The binder covers a surface of archaeal large ribosomal subunit protein uL23 made up of a methionine-bearing helix, the exposed face of the neighboring strands, and a short loop. Nonpolar side chains occupy the middle of this surface, and lysines flank them.

Target sequence: MNSNDIIYYPLMTESASLMVEMDNKLIFIVNLKAHKNDIKRAVEELYDVKVQKVTLLITPQGEKKAFVKLQPDFKASDVAIKLGLL

The starting design is a 63-residue minibinder that meets the target with two helices: SRERRAAIYRKYAERFRRIDEQYDIEIAEAAARGDGLGVADARMEQRLARDMLREDREEELAQ

Modelled complex:
């Protein structure tokens, strides 16, 4: 399973934006079959960052959200700007 | 080290407050439009966000 099959798209809701700025975390919708290590590897490869930790949630609609905290040397806001083209 | 720990507690207390305030808004808005799945999603996400903050705080305190 390659990185393009793992990460579908980032969420940029107001709560997600708060996590970017406050907690250095990005939220992605990901493949239901993807595990934490798959997601860590995919995010690091796609966005040229280092991931500190991944937390997963299955939504009521049956989607998998990945909350991805970056290592302190990397800013989630920089990644979010690139992806959202704010 | 006492000052460092106090600063960490204050930082995370503020983060808990901001998270709860934002999710309260999202839950109220979803409820007002009758979006039960949206309410459930926001409640689950808030619970997880609070758990993640708690874990992050404990990790930082342990450093």
């Amino acid at each position: 399973m390659n990185s393009n099959d793992i990460i579908y798209y980032p969420l940029m809701t107001e709560s997600a934006s708060l996590m970017v700025e406050m907690d250095n975390k990005l939220i992605f919708i990901v493949n239901l079959k993807a595990h934490k290590n798959d997601i860590k590897r995919a995010v690091e490869e796609l966005y040229d960052v280092k991931v500190q930790k991944v937390t997963l949630l299955i939504t009521p609609q049956g989607e998998k959200k990945a909350f991805v905290k970056l290592q302190p040397d990397f800013k989630a806001s920089d990644v979010a700007i690139k992806l959202g083209l704010l | 080290s006492r000052e460092r720990r106090a600063a960490i507690y204050r930082k995370y207390a503020e983060r808990f407050r901001r998270i709860d305030e934002q999710y309260d808004i999202e839950i109220a808005e979803a409820a007002a439009r009758g979006d039960g799945l949206g309410v459930a999603d926001a409640r689950m996400e808030q619970r997880l966000a609070r758990d993640m903050l708690r874990e992050d705080r404990e990790e930082e305190l342990a450093q």

All structures and binding effects described here are model predictions, and experiments might show otherwise. Each candidate carries two binder edits and is compared with its parent, the best design up to that point.

## Candidate 1

Y23→T shortens a first-helix residue that rests on target S15 and M19, and E59→D shortens a second-helix residue paired with target K53. Applied to the parent, the edits are predicted to strongly disfavor binding. No reliable bound structure emerges. Lost aromatic coverage or a shorter reach toward the lysine could be responsible.

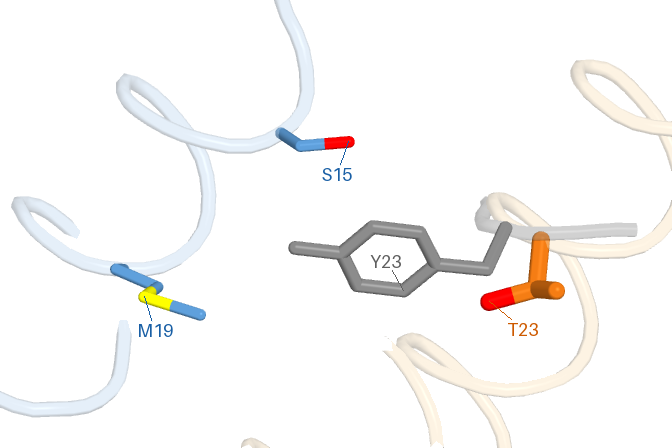
Y23→T beside target S15 and M19, with the old side chain in gray, the new one in orange and target residues in blue. Here and below, any dashes link polar atoms that lie close in one sampled model; the description keeps to bonds found in a majority of the models.

## Candidate 2

In the second helix, D41→S replaces a salt-bridge partner of target K65, and R47→E reverses a charge that has no lasting target contact. The change helps modelled binding, and this candidate becomes the parent. S41 lies against target P60, while binder E26 loses its hydrogen bond to the backbone of target S15. A small residue may suit the loop, or the new glutamate may complement the lysine-rich surface from a distance.

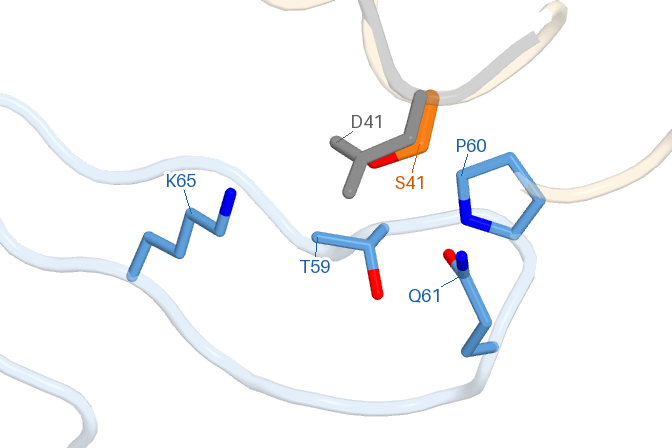
D41→S near target T59, P60, Q61 and K65.

## Candidate 3

L37→D alters a contact with target Q61. E45→N replaces a glutamate that lies across target L57 and F67 and pairs with K65. The candidate is expected to fall far short of the parent in binding, and it cannot be placed with confidence. Asparagine lacks glutamate's charge and length, so it probably gives up the remaining salt bridge to target K65, although D37 may also contribute.

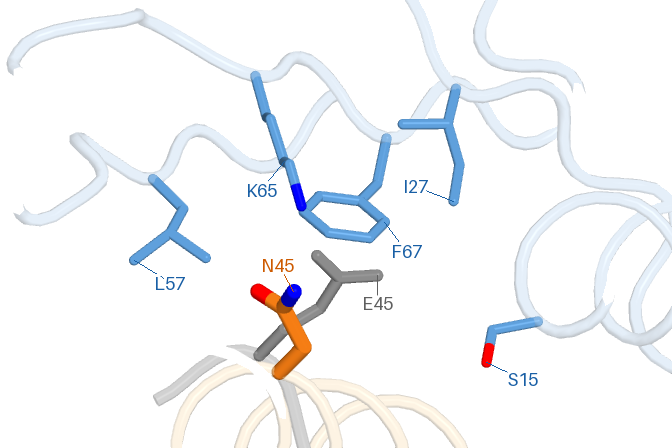
E45→N near target L57, K65 and F67.

## Candidate 4

S41→H enlarges the residue beside target P60, and L48→V trims one that covers target T55, L57 and F67. Together they strongly disfavor predicted binding. H41 touches target T59 and hydrogen-bonds to Q61, while V48 no longer reaches target T55. The new bond apparently fails to offset bulk at the loop, thinner packing on the strands, or both.

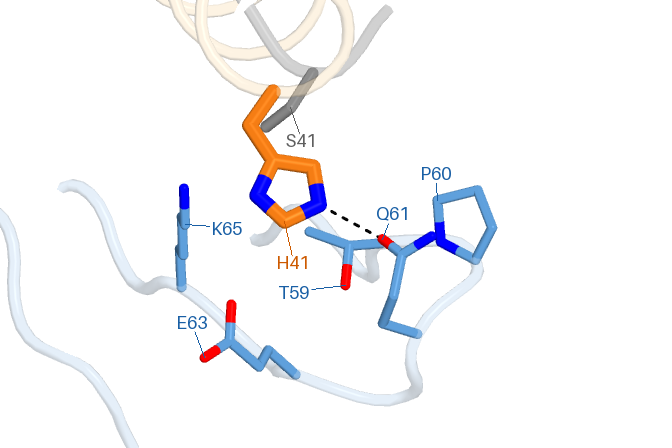
S41→H beside target T59, P60 and Q61.

## Candidate 5

E45→W puts a large ring at the position contacting target L57, K65 and F67, and L53→K replaces a residue that grazes target D23. The change greatly hurts computed binding, and the bound arrangement is uncertain. Tryptophan cannot form the salt bridge to target K65, which is a plausible cause, though its effect is not separated from that of the new lysine.

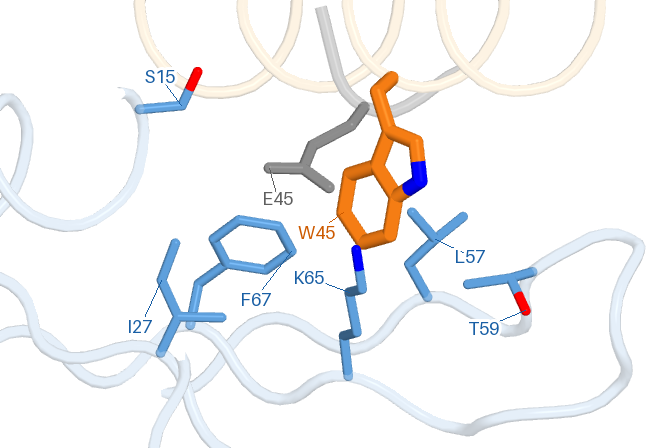
E45→W near target I27, L57, K65 and F67.

## Candidate 6

L37→F and S41→F place aromatic rings at the positions touching target Q61 and P60, respectively. Given these edits, the candidate is expected to bind far less well than the parent. No dependable complex is obtained. Two rigid rings may be more than the space beside the loop can hold.

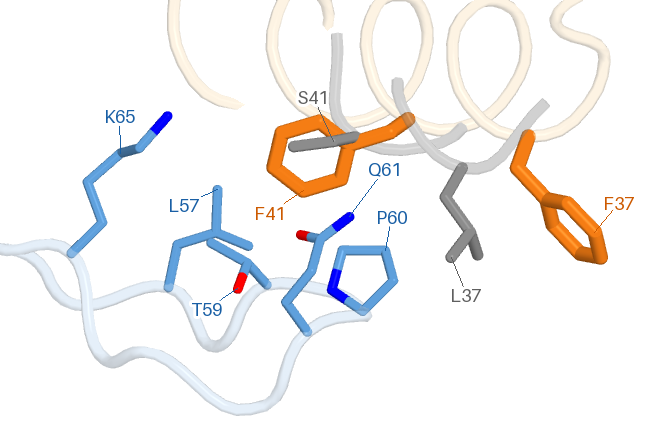
S41→F and L37→F near target T59, P60 and Q61.

## Candidate 7

M44→Q replaces a residue resting on target L57 and P60, and A49→V enlarges one that just brushes target M19. Applied to the parent, they strongly favor predicted binding, and both are carried forward. Q44 keeps the contact with target L57 and hydrogen-bonds to the backbone of I58, while V49 settles against target M19. Satisfying an exposed backbone group on the strand is a likely benefit, but this pair does not isolate it.

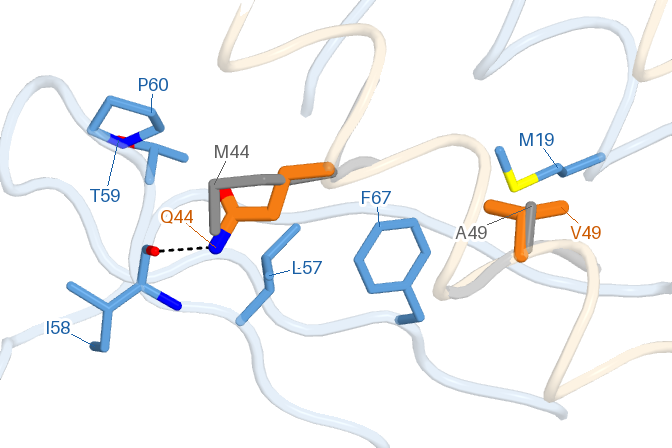
M44→Q and A49→V with target M19, L57, I58 and P60.

## Candidate 8

L37→W enlarges the residue next to target Q61, and L53→R adds a charge where leucine skims target D23. The change hurts modelled binding. W37 spans target P60 and Q61, and R53 pairs with target D23. Binder Q22 gains a contact with target L18, but binder R18 loses both that leucine and its salt bridge to target E21. These first-helix losses may outweigh the added contacts.

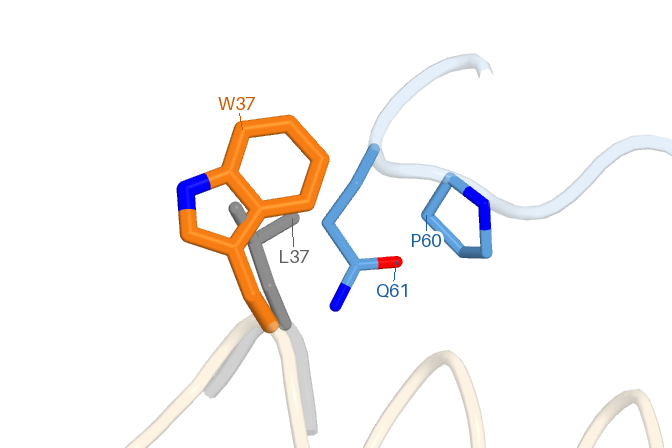
L37→W beside target P60 and Q61.

## Candidate 9

A40→E lengthens a residue in marginal contact with target P60, and L48→V shortens the one over target T55, L57 and F67. The candidate is expected to roughly equal the parent in binding and is not carried forward. E40 leans on target P60. V48 retains only target L57, but binder V49 now meets target F67. This compensation may explain why valine is tolerated here; alternatively, H41 may account for most of the loss in candidate 4.

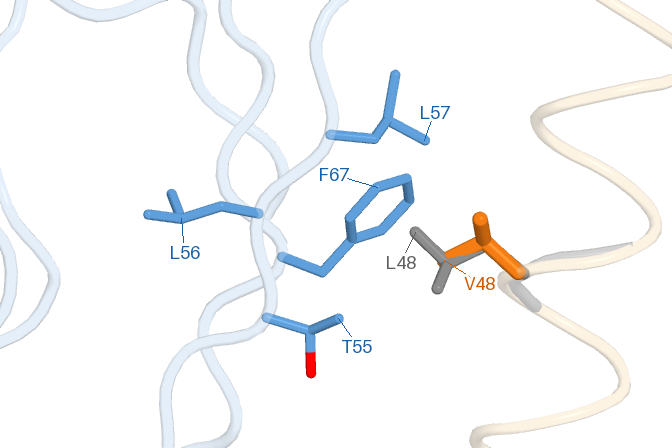
L48→V over target T55, L57 and F67.

## Candidate 10

Q46→H changes a residue with no persistent target contact, and V49→A restores alanine opposite target M19. The edits favor predicted binding, making this candidate the parent. H46 forms no steady contact, and A49 only grazes the methionine. Binder M52 now reaches target M19, and binder Q22 and D56 add packing against target L18 and K69, respectively, while binder I19 leaves target L18. A subtle reseating may explain the gain. Since V49 appears dispensable, Q44 is the likelier source of the improvement in candidate 7.

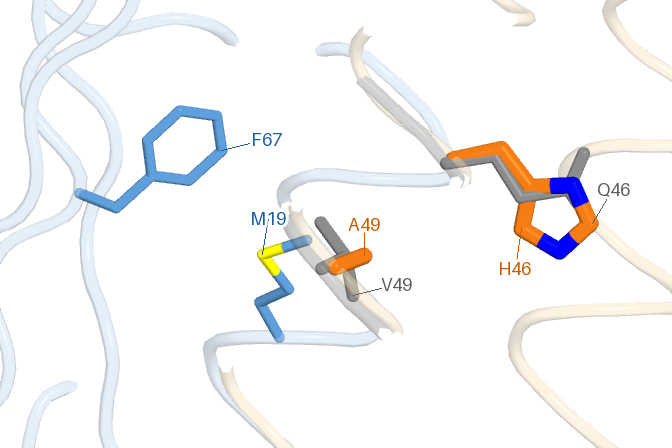
V49→A and Q46→H with target M19 and F67.

## Candidate 11

R18→M neutralizes a residue that lies on target L18 and M22 and pairs with E21. D56→Q neutralizes the partner of target K25, K53 and K69. The change severely hurts computed binding, leaving no trustworthy placement. Neither replacement can form a salt bridge, so lost charge pairing at one or both sites is the likely reason.

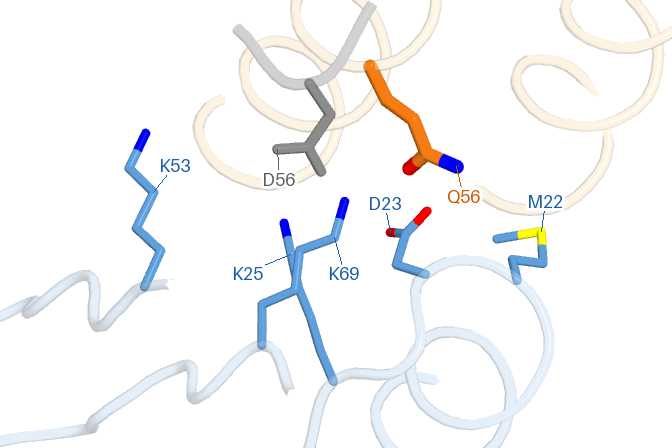
D56→Q near target K25, K53 and K69.

## Candidate 12

Q22→H alters a residue lying against target E14, S15 and L18, and E26→D shortens a hydrogen-bond partner of target S15. The candidate is expected to trail the parent in binding by a wide margin. H22 keeps those neighbors and adds a backbone hydrogen bond with target S15, while D26 bonds to that serine and to the backbone of target E14 and S15. However, binder D56 and E59 both lose target K53, and D56 sits near the like charge of target D23. A closer fit at one end may pull the other out of register.

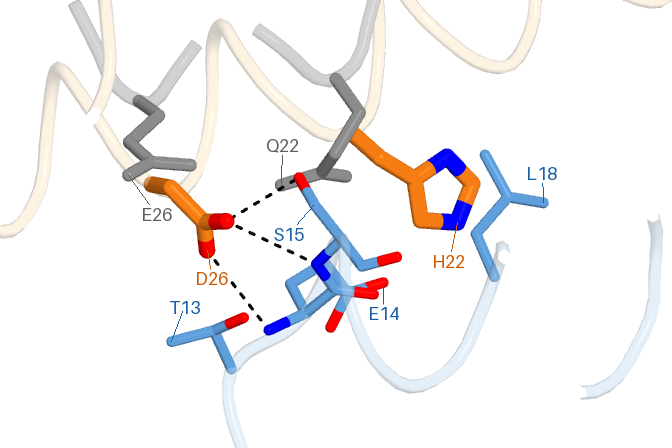
Q22→H and E26→D beside target E14, S15 and L18.

## Candidate 13

S41→N enlarges the residue at target P60, and Q44→R replaces the glutamine that touches target L57 and bonds to the I58 backbone. Applied to the parent, they are predicted to strongly disfavor binding. The binder's position is unresolved. Arginine may fit the backbone site poorly and bring positive charge toward target K65, and asparagine may crowd the loop.

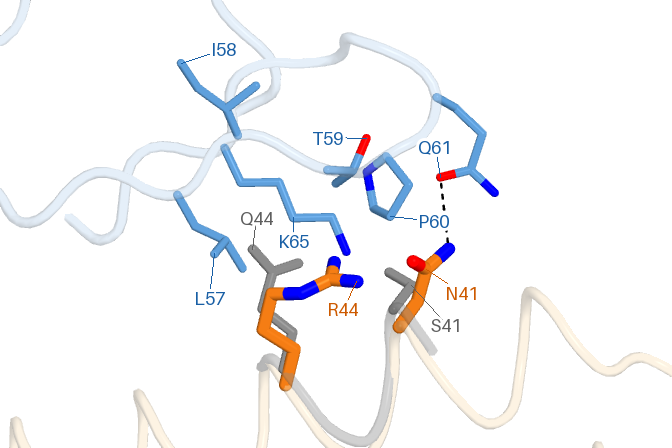
Q44→R and S41→N near target L57, I58, P60 and K65.

## Candidate 14

L37→N makes the contact with target Q61 polar, and E59→I removes an acid paired with target K53. The change greatly hurts modelled binding. N37 still touches target Q61, but I59 finds no stable partner. Binder D56 also loses target K53 and nears target D23, while binder R18 and M52 lose their methionine contacts. E59 may therefore help hold the wider interface in place.

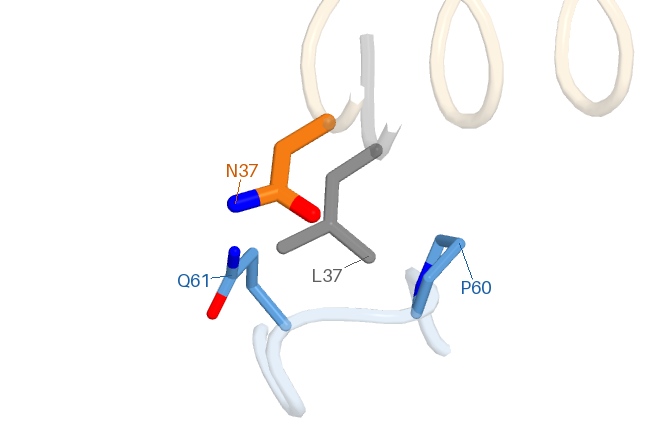
L37→N beside target P60 and Q61.

## Candidate 15

R15→L replaces an arginine that rests on target M22, bonds to its backbone and pairs with target D23. S41→L adds bulk at target P60. Given these edits, binding is expected to fall far below the parent's. L15 keeps only the packing against target M22, and L41 touches target T59 and P60. Binder I19 and E26 gain contacts, but R18 loses its salt bridge to target E21. The added contacts seem unable to make up for lost polar anchors or a crowded loop.

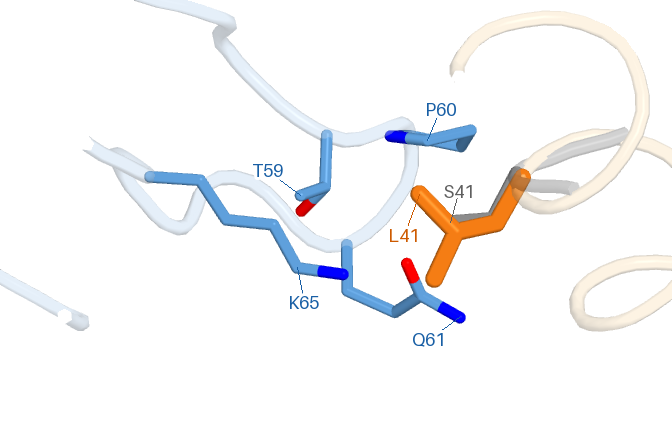
S41→L near target T59, P60, Q61 and K65.

## Candidate 16

R18→A truncates the residue contacting target L18, E21 and M22, and S41→H sets a ring beside target P60. The edits strongly disfavor predicted binding. A18 retains only target M22, while H41 lies on target T59 and P60 and hydrogen-bonds to K65. As in candidate 4, histidine gains a bond in a poorer design, which suggests a size limit, although losing the arginine could also explain the result.

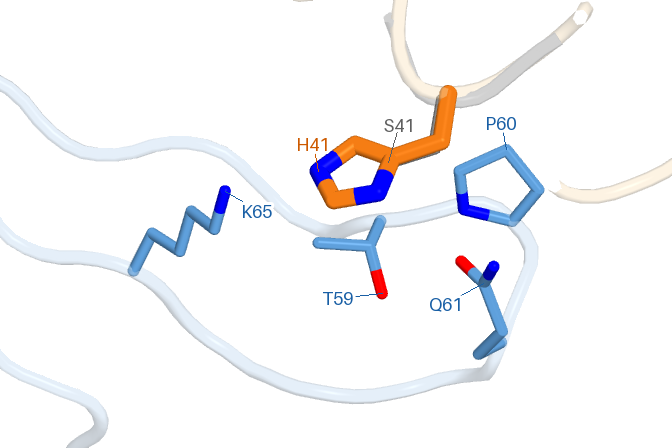
S41→H near target T59, P60, Q61 and K65.

## Candidate 17

E26→Y replaces the acid bonded to target S15, and E45→F replaces the one contacting target L57, K65 and F67. The change greatly hurts computed binding and yields no reliable complex. Asparagine, tryptophan and phenylalanine at binder position 45 all accompany large losses, which points to a need for the negative charge, though each comes with a second edit.

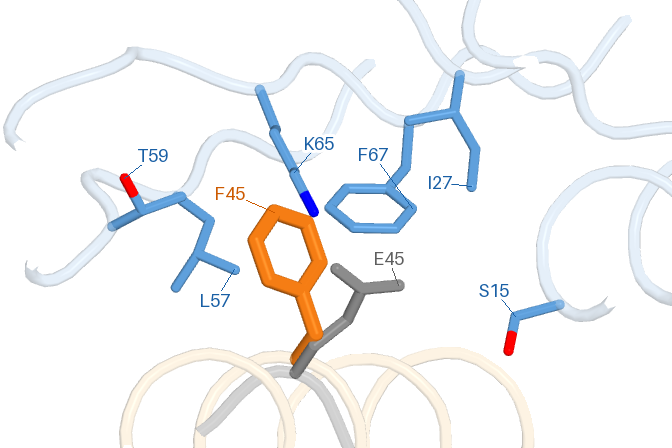
E45→F near target L57, K65 and F67, with the variant overlaid on the earlier design's pose.

## The final design and the target's preferences

Candidate 10 is the best overall. It carries D41→S, M44→Q, Q46→H and R47→E, has a confidently modelled interface, and is predicted to bind far better than the starting design.

Final sequence: SRERRAAIYRKYAERFRRIDEQYDIEIAEAAARGDGLGVASARQEHELARDMLREDREEELAQ

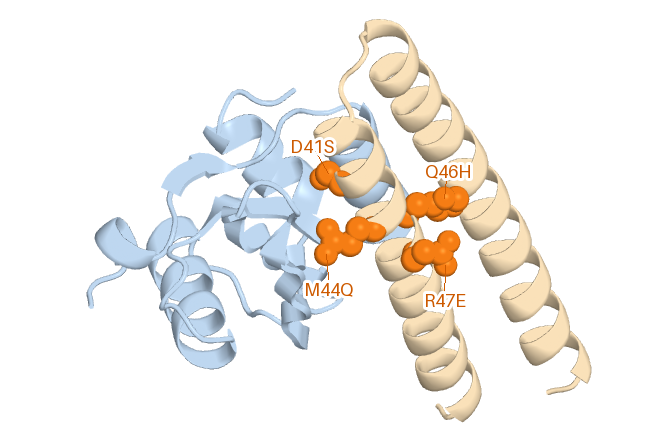
The final complex, with the target in pale blue, the binder in pale orange and side chains that differ from the start as orange spheres.

Because the edits come in pairs, preferences at single positions remain inferences. On the binder's first helix, the predictions favor arginines at 15 and 18, whose long chains cover target M22 while their charges pair with target D23 and E21. They also favor keeping Q22, the aromatic Y23 and the long acid E26 around target S15.

On the second helix, the favored design sets nonpolar L48 and M52 over the patch formed by target M19, T55, L57 and F67. Around this core, the predictions favor glutamine at 44 for the target I58 backbone, glutamate at 45 for target K65, and acids at 56 and 59 for the cluster of target K25, K53 and K69. Beside the loop, they favor leucine at 37 and a small serine at 41. They argue against bulk near that loop, against removing the charges at binder positions 15, 18, 45, 56 and 59, and against gaining local contacts at the cost of these salt bridges.